The surface this nanobody covers on the molybdopterin synthase sulfur carrier subunit from Pseudomonadota is a patch of largely hydrophobic strands, bordered by loops, a helix bearing two arginines, and the C-terminal tail.

The target sequence is: MTSAAEPSTAAVTVLFFARLREELPQPRLHWPWSEAGTVNELRRDIAAQGNDWAALTEDLLVAVNQEMAGPEQTVKPGDEVAFFPPVTGG

The starting nanobody is: DVQLVESGGGLVQPGGSLRLSCAASESLSSLGDMAWYRQGPGEQRELVAVIGLDGGTYYADSVKGRFTISRDNAKNMVYLLMSNLRPEDTAVYYCNRLDARPWGQGTQVTVSS

This is the structural model for those sequences.
Amino acid sequence: MTSAAEPSTAAVTVLFFARLREELPQPRLHWPWSEAGTVNELRRDIAAQGNDWAALTEDLLVAVNQEMAGPEQTVKPGDEVAFFPPVTGG
Amino acid sequence: DVQLVESGGGLVQPGGSLRLSCAASESLSSLGDMAWYRQGPGEQRELVAVIGLDGGTYYADSVKGRFTISRDNAKNMVYLLMSNLRPEDTAVYYCNRLDARPWGQGTQVTVSS
Repeated sequence: MTSAAEPSTAAVTVLFFARLREELPQPRLHWPWSEAGTVNELRRDIAAQGNDWAALTEDLLVAVNQEMAGPEQTVKPGDEVAFFPPVTGG
Repeated sequence: DVQLVESGGGLVQPGGSLRLSCAASESLSSLGDMAWYRQGPGEQRELVAVIGLDGGTYYADSVKGRFTISRDNAKNMVYLLMSNLRPEDTAVYYCNRLDARPWGQGTQVTVSS
């Protein structure tokens, strides 16, 4: 594992909260991401691992660099992306 | 059962400030990630801010730079400091664990000239 002094510019940090943190195999990913793309592209890429990761195809809330964002928000290498469960009714 | 009681709402002029409080009936460290939500007239409830167990904070685009979420684990309190308030911030504000039920009664914030 190489130095974390400069987070890989070819990757994003992905965080999961609440039931996502509990249900997914890892609460945090360091995910290969070499070019700018959208949140939707990122979640589909992760979901392609299958099994529990299919949860990322749900209508989740997302934040990019600590600001809530929509599915078309640009995600660049080095960004932090956090996923939250949707707001439940009630 | 966990009880969360919101307070601190009121009537305020545009540009004004309010600090909302959320008192928890049990330890915040055991509750985990905490959030403020709001529901305006005729609107769906929306997530306003999250404070993670690790202290990380996340904000809706509409409030970033104006609102600050914080937690005081010693007092079992979660706060939402709202500044530069706008009429669009008028809503009932709710505190809760992220992705949890039930909802409390909330605290009304009204921003009007």

All structures and binding effects here come from computation, not experiment. Residues are numbered sequentially along each chain, not by an antibody scheme. Every change is to the binder, and each mutant is built on and compared with the baseline, the best design so far.

We begin with T57→I in CDR2, where threonine only grazes target Q66. The model says this likely has no effect on binding. Isoleucine also just brushes Q66, and although binder Y58 picks up target A63, the baseline keeps T57.

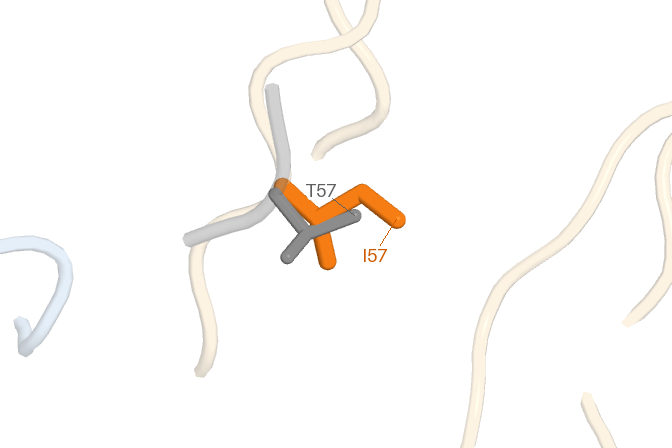
T57→I, with the old side chain gray and the new one orange; target residues, blue in close-ups, are too distant to appear here. The close-ups each come from a single predicted structure, whose polar contacts are dashed; the text follows the consensus of the predictions, so the two can differ.

D99→R reverses a CDR3 charge that forms a salt bridge with target R19 and rests against P85. The predicted effect on affinity is severely detrimental. No reliable binding geometry emerges, probably because an attraction to R19 has become a repulsion. D99 stays.

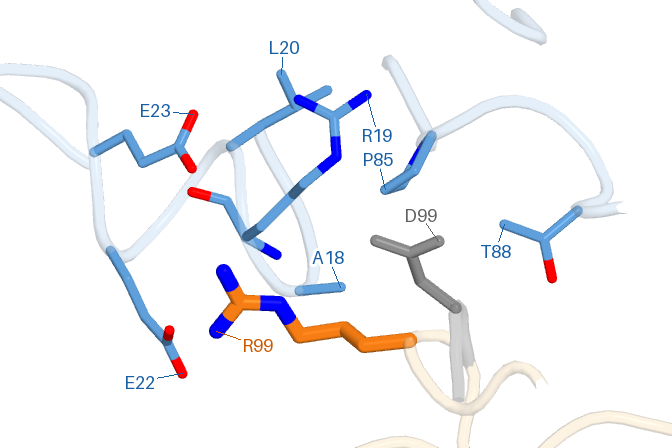
D99→R overlaid on the baseline pose, near target R19, E22, E23 and P85.

L98→E replaces a CDR3 leucine lying against target A18 and F84. This mutant's binding is assessed as weaker than the baseline's. The model cannot place it with confidence, plausibly because burying a carboxylate against nonpolar groups is costly. The change is dropped.

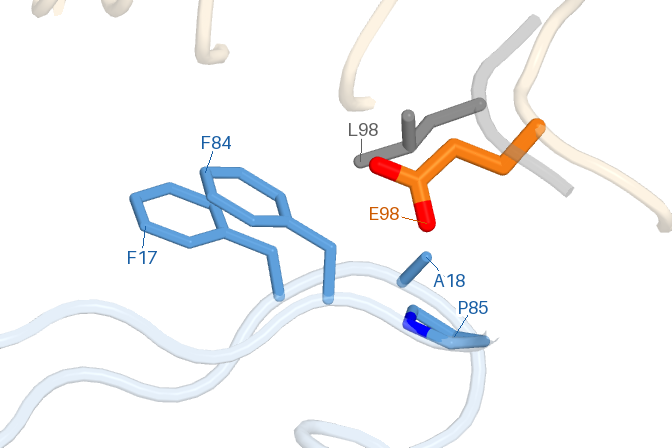
L98→E beside target F17, A18, F84 and P85.

Y59→P alters a CDR2 residue whose backbone hydrogen-bonds to the backbones of target Q66 and M68. Computationally, the mutant binds more favorably than the baseline. Proline, lacking an amide hydrogen, keeps only the M68 bond, while binder D61 no longer sits against the like-charged target E67. Relief of that repulsion, or a stiffer backbone, may outweigh the lost bond. P59 is carried forward.

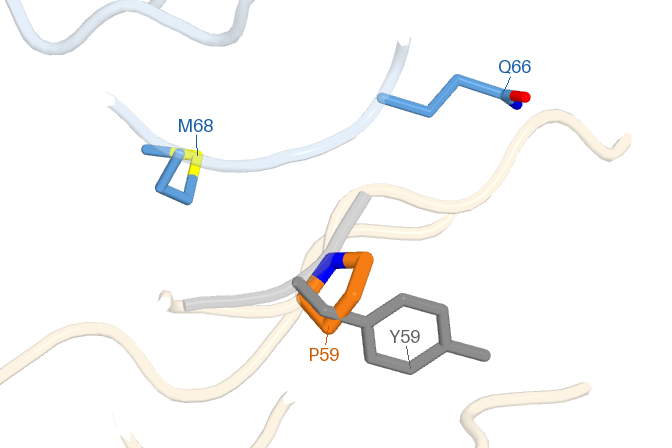
Y59→P with target Q66 and M68.

Y58→L removes a CDR2 ring nestled among target F17, Q66, A82 and F84. The mutant is expected to lose much of its affinity. Its placement becomes uncertain, suggesting that leucine cannot fill the space of the broad, flat ring. Y58 remains.

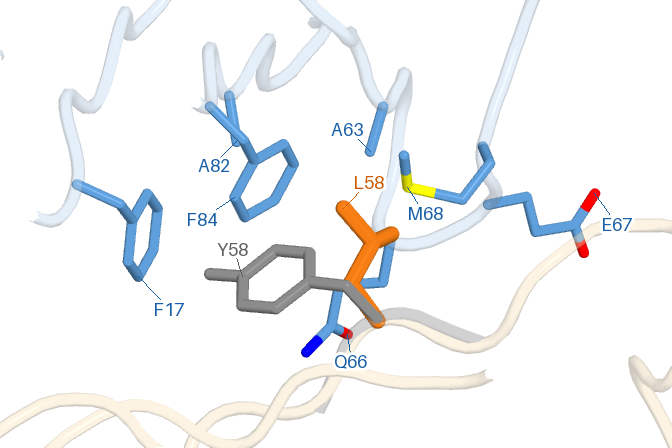
Y58→L overlaid on the baseline pose, among target F17, Q66, A82 and F84.

Y58→Q puts a polar amide in place of that same ring and its contacts. According to the model, this likely diminishes binding greatly. No dependable pose results, and the change is discarded. Glutamine can hydrogen-bond as tyrosine does, but presumably offers too little nonpolar surface.

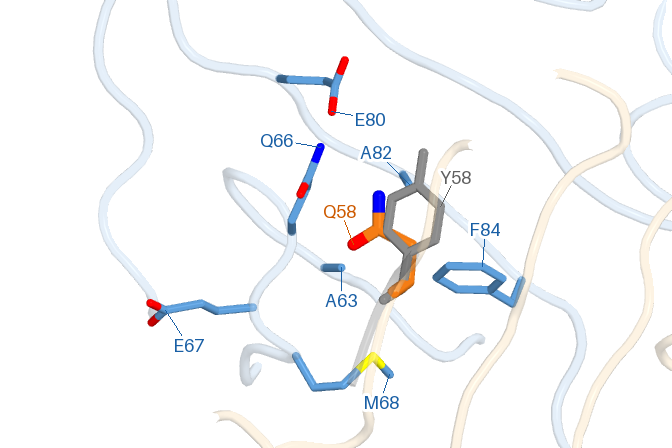
Y58→Q near target A63, Q66, A82 and F84.

L98→F enlarges the leucine that now touches target A18, F84 and P85. The computed effect on affinity is detrimental. Phenylalanine meets the same residues, but binder L47 loses target M68, so the ring may shift the fit of this baseline. The change is not kept.

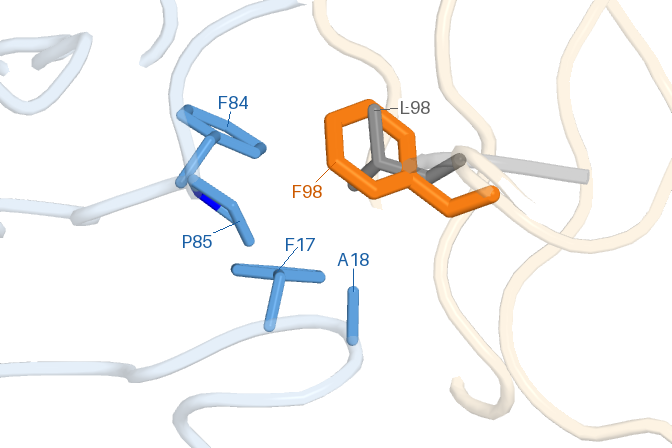
L98→F against target F17, A18, F84 and P85.

The next mutant combines D33→Y, P59→Y and R101→E. In CDR1, D33 touches target F17, hydrogen-bonds to the A18 backbone and pairs with R21; P59 bonds to target M68, and R101 skims target T88 and G89. Modelled binding is far weaker than the baseline's, with no trustworthy pose. Losing the D33 interactions is a plausible cause, but the changes cannot be judged separately, and none is retained.

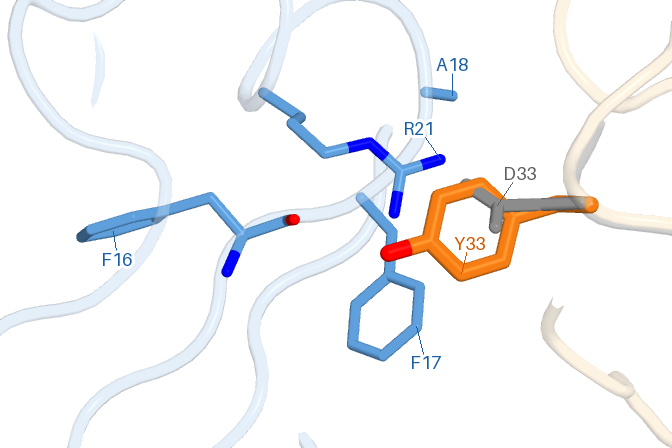
D33→Y overlaid on the baseline pose, near target F17, A18 and R21.

Y58→K offers a flexible, charged chain where the ring meets target F17, Q66, A82 and F84. In the computation, it compares very unfavorably with the baseline. Again no convincing pose appears, so Y58 stays. Leucine, glutamine and lysine differ widely in polarity, which suggests that what they all lack is tyrosine's shape.

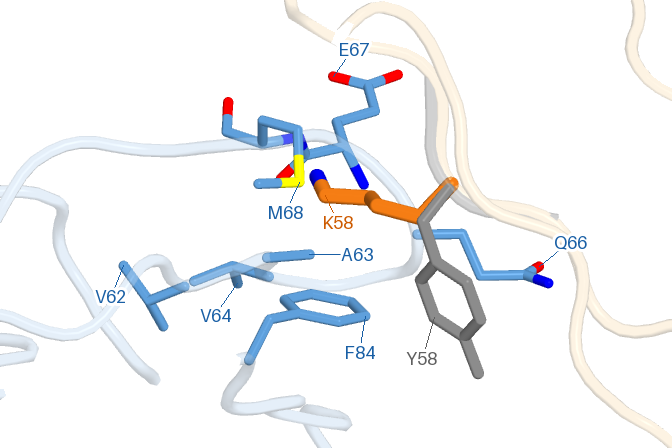
Y58→K overlaid on the baseline pose, near target A63, Q66, M68 and F84.

V50→I adds a carbon to a CDR2 side chain resting on target F84. The mutant is predicted to gain affinity. Isoleucine has the same partner and perhaps fits more snugly, though the contacts alone do not explain the gain. I50 joins the baseline.

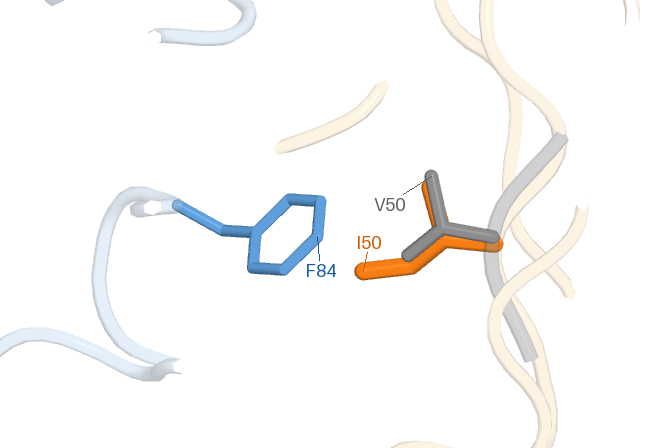
V50→I next to target F84.

G56→T, L98→F and D99→E arrive together. G56 scarcely reaches target Q66, L98 lies against target A18, F84 and P85, and D99 pairs with target R19 while touching P85. The model indicates that the combination likely enhances binding. T56 settles against Q66, F98 keeps leucine's partners, and E99 adds packing against R19 to the salt bridge. Target M68 also gains contact with binder I50 and Y58, and its backbone bond to P59, which had lapsed, returns. Since phenylalanine alone was unfavorable earlier, its surroundings appear to matter. All three changes are carried forward.

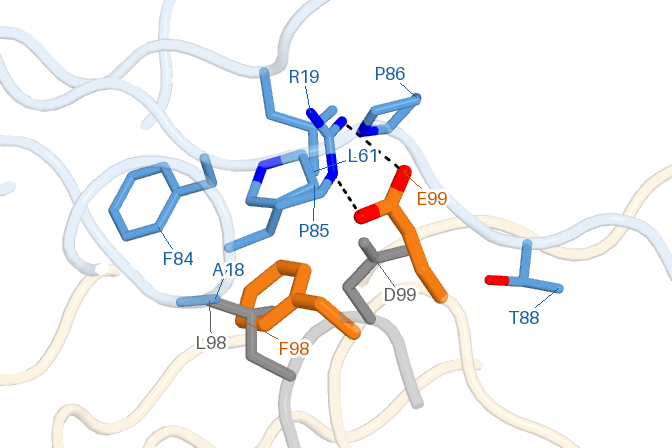
L98→F and D99→E with target A18, R19, F84 and P85.

T56→A trims the threonine lying against target Q66. No effect on affinity is expected. Alanine hardly reaches Q66, and binder Y58 loses target M68, so neither contact seems decisive. The baseline retains T56.

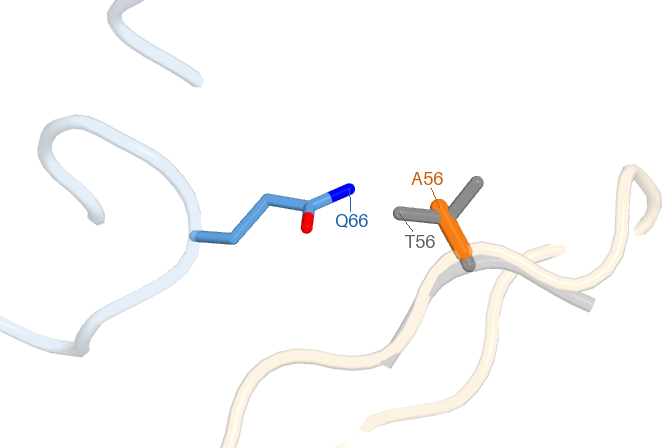
T56→A beside target Q66.

Y58→W enlarges a ring now surrounded by target F17, A63, Q66, M68, A82 and F84. Binding is assessed as much weaker than the baseline's. Tryptophan keeps most partners but loses A82, and the backbone bond from binder P59 to target M68 disappears. The site seems to need tyrosine's dimensions as well as an aromatic ring, and Y58 stays.

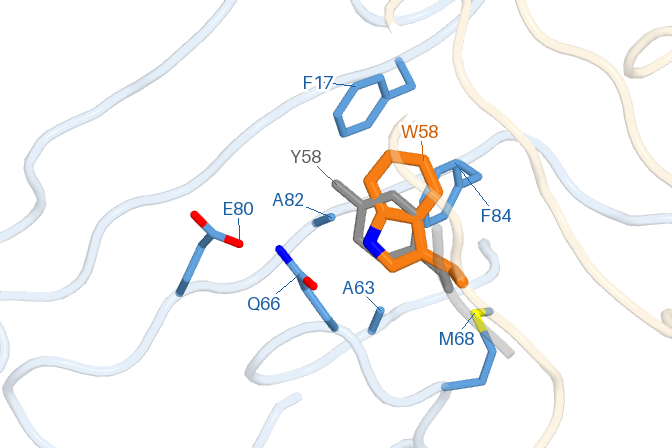
Y58→W among target F17, A63, Q66, M68, A82 and F84.

F98→L restores leucine where phenylalanine covers target A18, F84 and P85. Computationally, this mutant binds far less favorably than the baseline. Leucine no longer reaches P85, and F98 is kept. This reversal isolates the ring's value in the present design: I50, T56 or E99, all absent when it was first tried, may help to seat it.

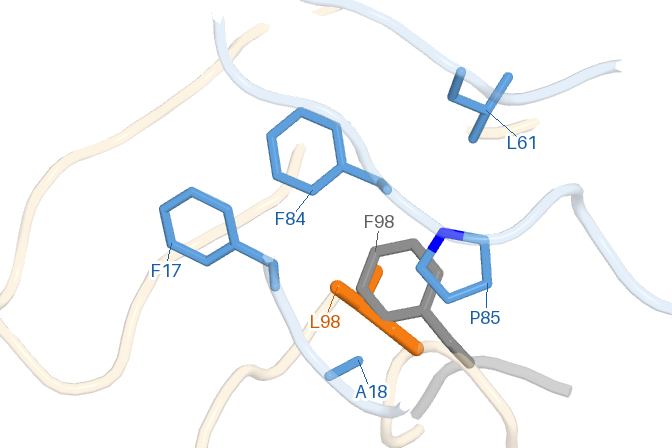
F98→L with target A18, L61, F84 and P85.

G52→T adds a side chain at a CDR2 position with no lasting target contact. The mutant is expected to gain affinity. Threonine leans on target F17, probably covering nonpolar surface that glycine could not reach. T52 enters the baseline.

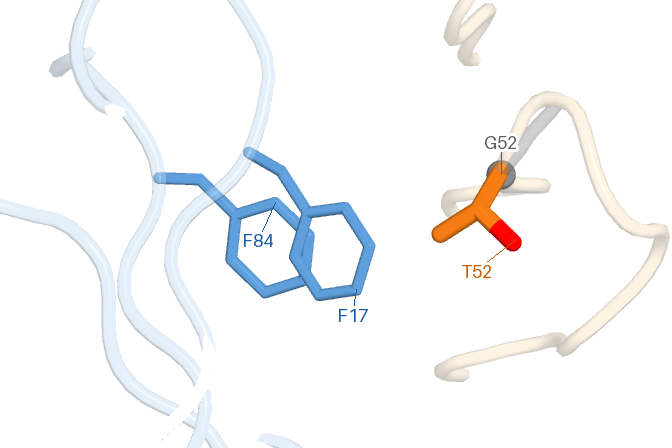
G52→T near target F17 and F84.

F98→W expands the ring that sits on target A18, F84 and P85. From what the model says, this likely diminishes binding sharply. Tryptophan adds target L61 and a hydrogen bond to the P85 backbone, but binder L47 and P59 both lose their hold on target M68. Its bulk may pry open the other side of the interface, so local gains can mislead. F98 remains.

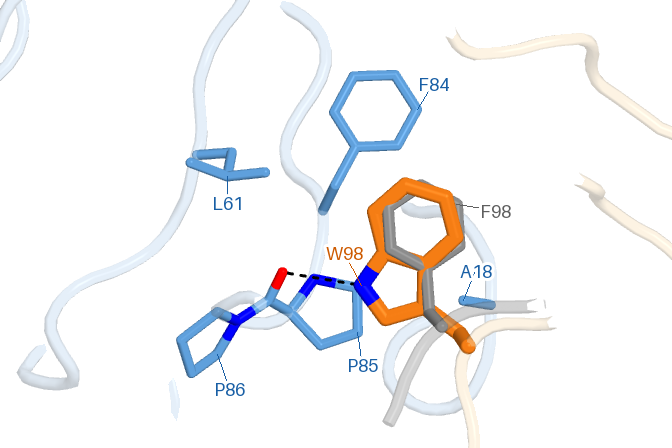
F98→W against target A18, L61, F84 and P85.

Another mutant joins D33→A, I50→V and T57→K. D33 engages target F17, A18 and R21, I50 touches target M68 and F84, and T57 grazes target Q66. The predicted effect on affinity is strongly detrimental. A33 makes no stable contact, V50 loses M68 and K57 stays peripheral, although binder F98 gains target L61. The lost aspartate is the leading suspect, but it is not tested alone. The baseline is unchanged.

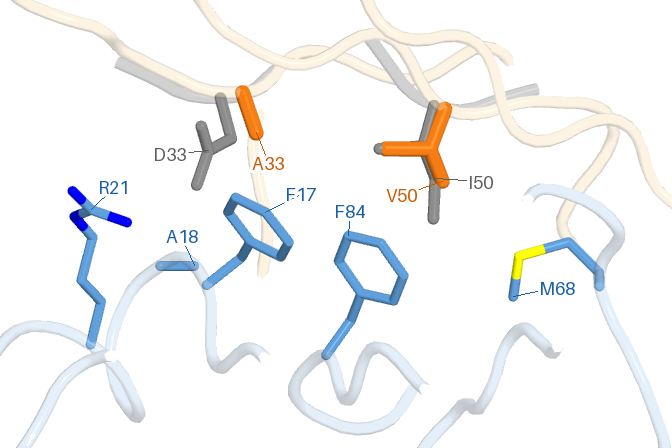
I50→V and D33→A with target F17, A18, R21, M68 and F84.

I50→V by itself shortens the side chain spanning target M68 and F84. Modelled binding is on par with the baseline, which keeps I50. Valine holds F84 but not M68, and binder D61 again approaches target E67. Isoleucine's earlier advantage thus seems to depend on context, and the preceding loss more likely involves D33→A or T57→K.

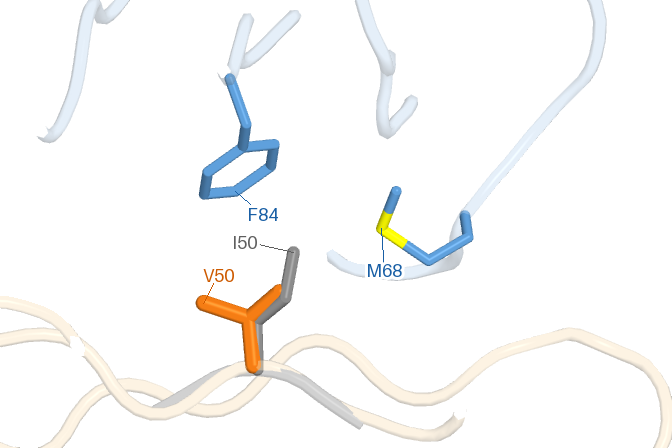
I50→V beside target M68 and F84.

The best design overall carries V50→I, G52→T, G56→T, Y59→P, L98→F and D99→E. It has a confidently modelled interface and is predicted to bind far better than the starting nanobody.

Its sequence is: DVQLVESGGGLVQPGGSLRLSCAASESLSSLGDMAWYRQGPGEQRELVAIITLDGTTYPADSVKGRFTISRDNAKNMVYLLMSNLRPEDTAVYYCNRFEARPWGQGTQVTVSS

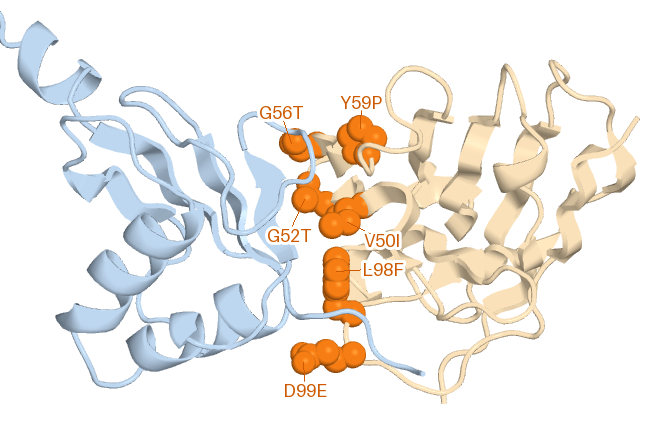
The final complex, with the target pale blue, the binder pale orange and the side chains that differ from the start as orange spheres.

For this target, the predictions favor a closely fitted hydrophobic core around its F84, flanked by acidic groups facing its arginines. On the binder, that means tyrosine at 58, phenylalanine at 98 in the company of the other retained changes, isoleucine or valine at 50, and threonine at 52 to reach target F17. Aspartate at 33 and an acidic side chain at 99 pair with target R21 and R19, respectively. Proline at 59 and framework L47 hold target M68, while positions 56 and 57 tolerate the single changes tried.

The predictions disfavor a positive charge at 99, a carboxylate at 98, every tested replacement for Y58, and probably the removal of D33. They also argue against tryptophan at either 58 or 98, where the larger ring comes with the loss of the backbone bond to target M68.